Scientist: The target is FT-interacting protein 7 from Pentapetalae, possibly just one domain: MNSTRSKVYFSPTLHYLRVHVIAAQDLVPSDKSRPPDPIVRVELGNQGRTTRPSSMKTINPEWNEELMYVAWEPFNENIVVSVEDKDEVIGRVLIPLRNVKRRVENAKLPDAQWFGLQKPSLVKDEGGRRKINSLVEFIFDLP

The starting binder is a nanobody, numbered sequentially rather than by an antibody scheme: EVQLVESGGGLVQAGGSLRLSCVASGIDLEFYTIAWYRQPPGNERDWVATIVLTKTSYADSVKGRFTVSRDNAKNTLYLQMNSLEPEDTATYYCWDNENDIWGQGTLVTVSS

How does it sit?

Colleague: Every structure and outcome here is computed, not measured. CDR2 lies against the target's strand residues W114, F115 and L135, and CDR1 meets its R129–K131 loop. CDR3 reaches target L94, P96 and R98, while framework aspartates pair with target K101 and K108.

Scientist: In the binder, F31 rests on target K131 and S57 hydrogen-bonds to the target's W114 backbone. Will F31L+S57G let it engage more strongly?

Colleague: No, about as strongly, by prediction, so the starting design stays. Neither new residue keeps a steady contact, suggesting that the old contacts add little here.

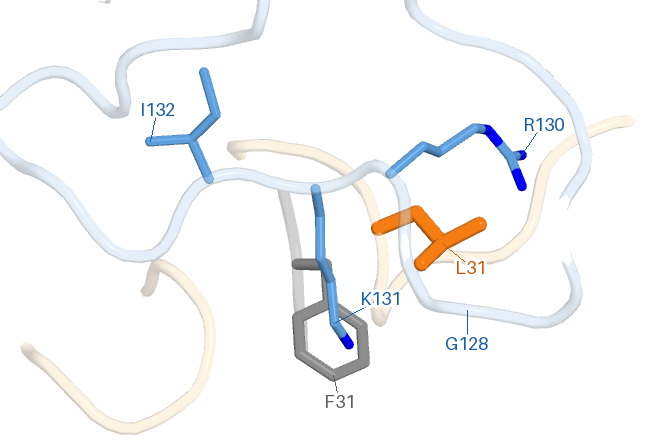
F31L near target R130, K131 and I132, with the old side chain gray, the new one orange and target residues blue. Only one of the repeated predictions is pictured each time, with dashes for its possible hydrogen bonds; some don't hold up in repeat predictions, and the text doesn't count them.

Scientist: CDR2's L53 touches target I132, N133 and L135, while K55 hydrogen-bonds to target Q25 and lies on W114 and L135. Up, down or flat for L53V+K55Y?

Colleague: Down, in the prediction. Valine reaches only target I132. Tyrosine meets target Q25 and L135 and hydrogen-bonds to D26, but leaves W114. Lost packing may be the cost, though either substitution could be responsible.

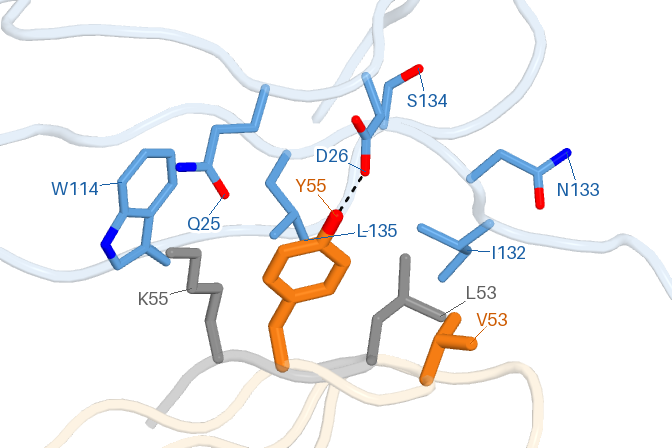
L53V+K55Y near target Q25, D26, W114, I132 and L135.

Scientist: Binder V52 sits on target W114, F115 and L135. CDR3's N97 touches target F115 and hydrogen-bonds to the L94 backbone. Could V52L+N97L boost binding?

Colleague: No, predicted binding falls sharply, and no reliable pose emerges. Leucine cannot make asparagine's side-chain hydrogen bond, which may matter, but the two effects cannot be separated.

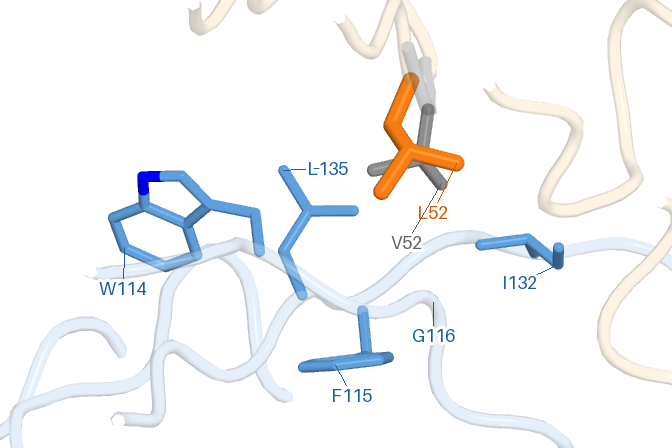
V52L near target W114, F115 and L135.

Scientist: CDR1's D28 lies against target R129, and CDR2's T56 has no lasting contact. Will D28Y+T56L strengthen engagement?

Colleague: No, it is predicted to be far weaker, with no dependable placement. Removing a negative charge beside an arginine might hurt, though the leucine could also be responsible.

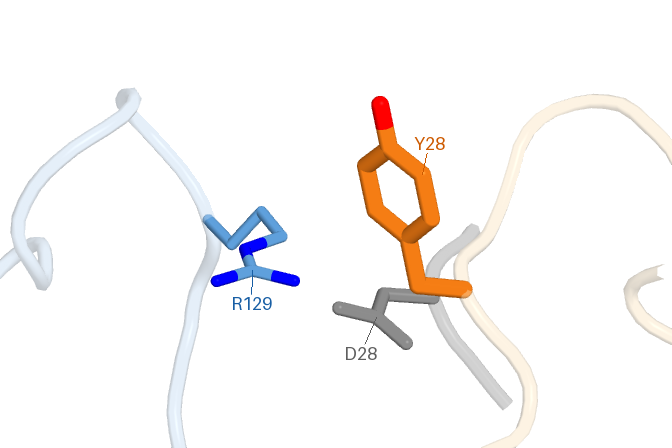
D28Y near target R129.

Scientist: Binder L53 still spans target I132, N133 and L135. Which way does L53I move binding?

Colleague: Down, as modelled. Isoleucine keeps target N133 and L135 but loses I132, and binder S57 loses its hydrogen bond. Branching nearer the backbone probably suits this spot less well.

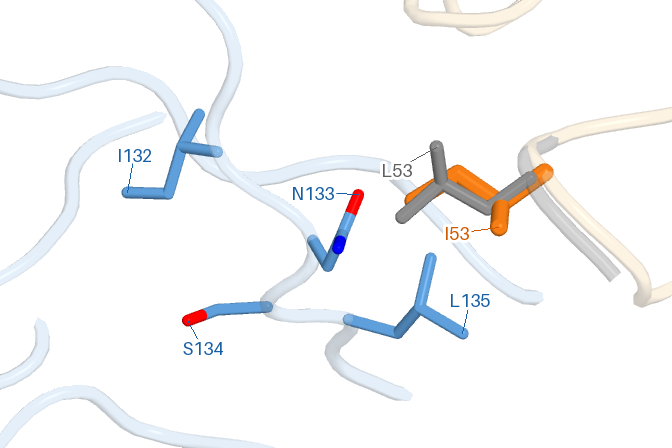
L53I near target I132, N133 and L135.

Scientist: Could V52M, at the binder position touching target W114, F115 and L135, improve binding?

Colleague: Yes, it likely does, by prediction, making this the best design so far. Methionine touches target W114 and L135 but not F115. In the framework, Y37 trades its hydrogen bond to target N99 for one to Q113, and E44 reaches target K101 and R102. Binder T33 loses its bond to target G116. The gain may come from the whole interface resettling.

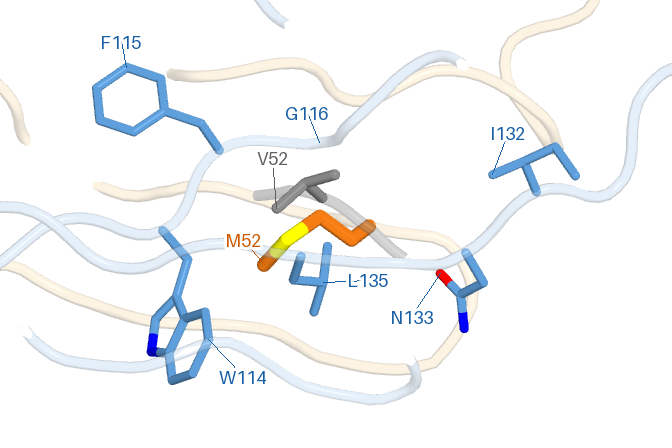
V52M near target W114, F115 and L135.

Scientist: With M52 in place, CDR1's T33 rests on target G116. Will T33S make the binder hold more strongly?

Colleague: No, much less strongly, the prediction says. Serine only grazes target G116. With no hydrogen bond anchoring this position, threonine's methyl group may be what maintains contact.

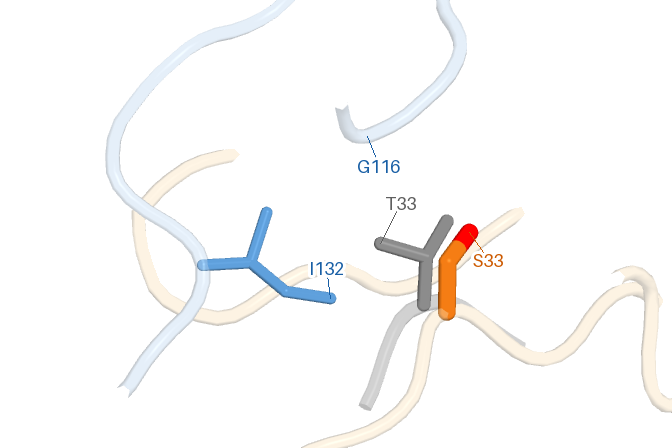
T33S near target G116 and I132.

Scientist: In the M52 design, binder N97 touches target F115 and hydrogen-bonds to the G116 backbone. Up, down or flat for N97D?

Colleague: Far down, computationally, with no trustworthy pose. Aspartate has a similar shape, but lacks the amide's hydrogen-bond donor and brings a charge beside a nonpolar ring. Either could be costly.

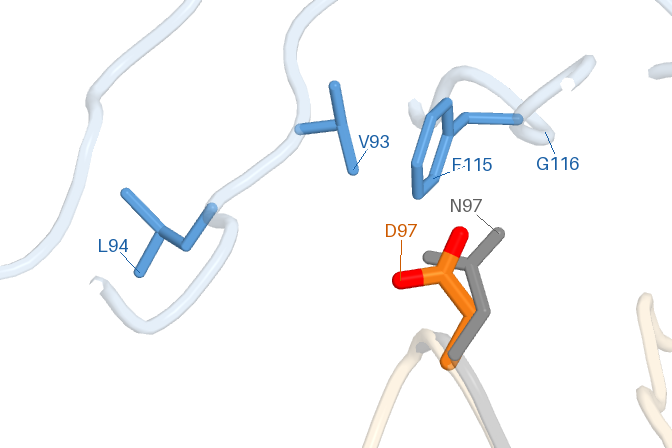
N97D laid onto the earlier design's pose, near target L94, F115 and G116.

Scientist: Binder F31 now touches target R129 and K131, and M52 touches target W114 and L135. Could F31W+M52I boost binding?

Colleague: Yes, a gain is predicted, and this becomes the best design so far. Tryptophan lies on target K131, while isoleucine contacts target W114, F115, G116, I132 and L135. Binder T33 regains its bond to the target's G116 backbone as N97 loses its own. Isoleucine plausibly fills this hydrophobic patch better, but the credit may be shared.

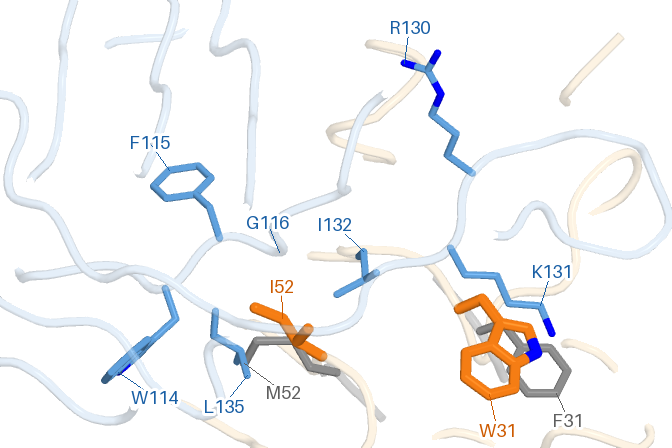
F31W+M52I near target W114, F115, K131, I132 and L135.

Scientist: In that design, CDR2's S57 just brushes target W114. Will S57W give stronger engagement?

Colleague: No, weaker, as computed. The ring does reach target W114 and L135, but binder K55 leaves W114 for target Q25 and D26, and binder E98 loses target I132. The added bulk seems to displace useful contacts.

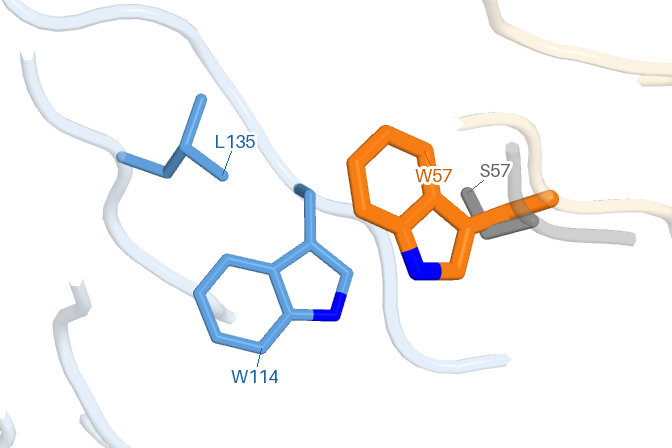
S57W near target W114 and L135.

Scientist: Binder L53 now rests on target I132. How does L53W affect binding?

Colleague: Predicted binding goes steeply down. Tryptophan touches and hydrogen-bonds to target N133, but both it and binder E98 lose target I132. The new bond apparently cannot replace that packing.

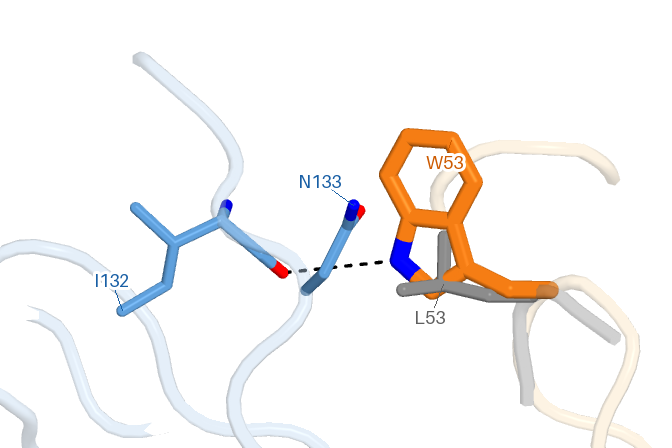
L53W near target I132 and N133.

Scientist: Could L53Y, replacing the same leucine against target I132, boost binding?

Colleague: No, a large drop is predicted. The pose is too uncertain to read contacts from, though a rigid ring may fit poorly here.

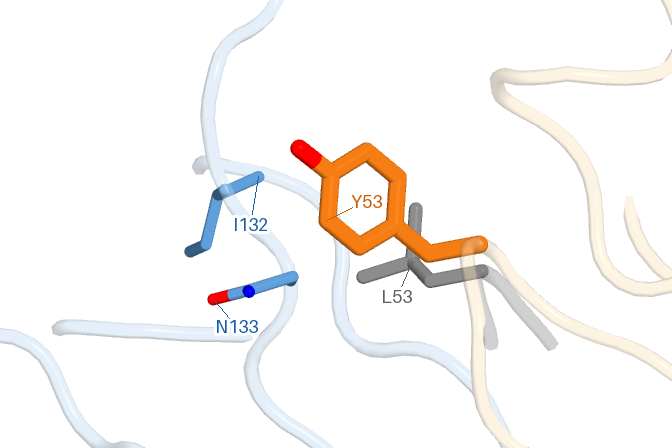
L53Y near target I132 and N133.

Scientist: With W31 and I52 present, binder T33 hydrogen-bonds to the target's G116 backbone. Will T33S strengthen binding in this setting?

Colleague: Yes, it is predicted to, giving a new best design so far. Serine keeps the bond, and binder W95 gains contact with target P96. The same substitution fared badly with F31 and M52, where that bond was absent. Perhaps the methyl becomes dispensable once the hydroxyl is anchored.

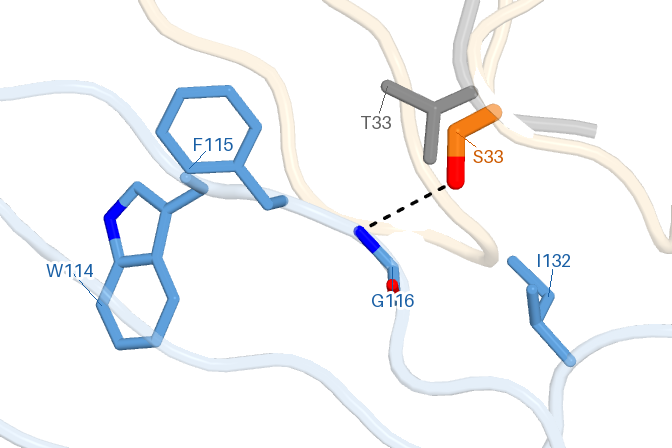
T33S near target F115, G116 and I132.

Scientist: In the S33 design, binder L53 contacts target I132 and N133. Up, down or flat for L53F?

Colleague: Down, by prediction. Phenylalanine keeps only target N133, and binder W31 and E98 lose their links to target I132. Again, a ring seems to disturb the packing around that residue.

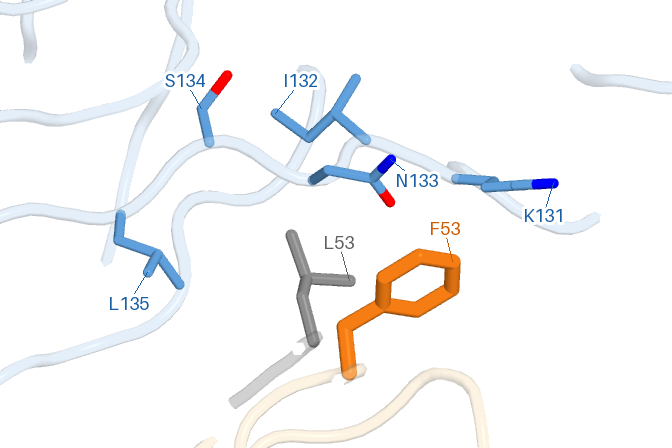
L53F near target I132, N133 and L135.

Scientist: CDR1's Y32 lies on target K131, and binder K55 on target W114 and L135. Could Y32R+K55L improve binding?

Colleague: No, modelled binding drops heavily. Leucine keeps both contacts, but arginine leaves target K131 and scarcely meets I132. Binder S33 loses its hydrogen bond, and L53 and E98 lose target I132. Repulsion from the target's basic loop is plausible, although neither substitution appears alone.

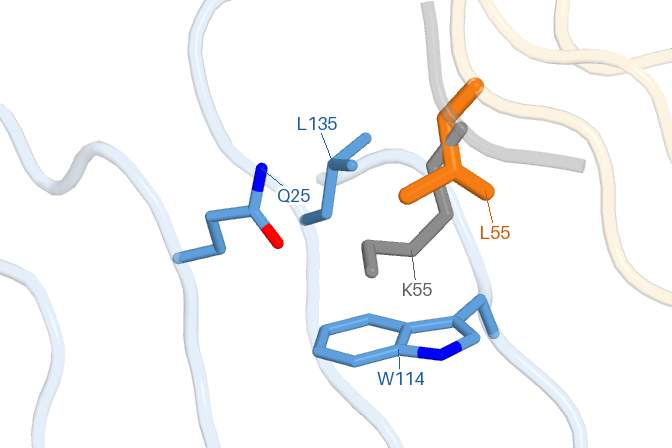
K55L near target Q25, W114 and L135.

Scientist: Which design is best overall?

Colleague: The one carrying F31W+T33S+V52I, which has a confidently modelled interface and is predicted to bind far better than the start: EVQLVESGGGLVQAGGSLRLSCVASGIDLEWYSIAWYRQPPGNERDWVATIILTKTSYADSVKGRFTVSRDNAKNTLYLQMNSLEPEDTATYYCWDNENDIWGQGTLVTVSS

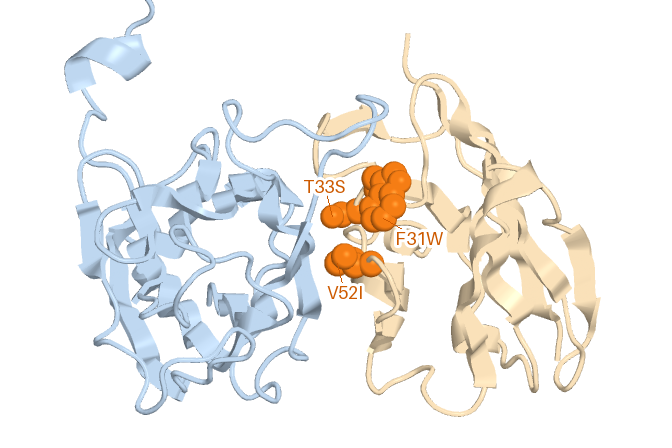
The final complex, with the target pale blue, the binder pale orange and side chains that differ from the start as orange spheres.

Scientist: So what does this target want from a binder?

Colleague: The predictions favor hydrophobic side chains of the right shape in CDR2: isoleucine at 52 over target W114, F115 and L135, and leucine at 53 against target I132. In CDR1, they favor aromatics at 31 and 32 along the target's basic loop, and serine at 33 provided it can bond to the target's G116 backbone. In CDR3, they favor the neutral amide of N97 beside the target's backbone.

Binder D46, D60 and D100 form salt bridges with target K101, K108 and R98, respectively, and binder W47, W95 and W102 add packing, though no variant tests these.

The predictions disfavor rings or isoleucine at binder position 53, tryptophan at 57 and aspartate at 97. Less certainly, they argue against arginine at 32 or losing the acid at 28. Several variants with weaker predicted binding give up contact with target I132, so that packing looks worth preserving.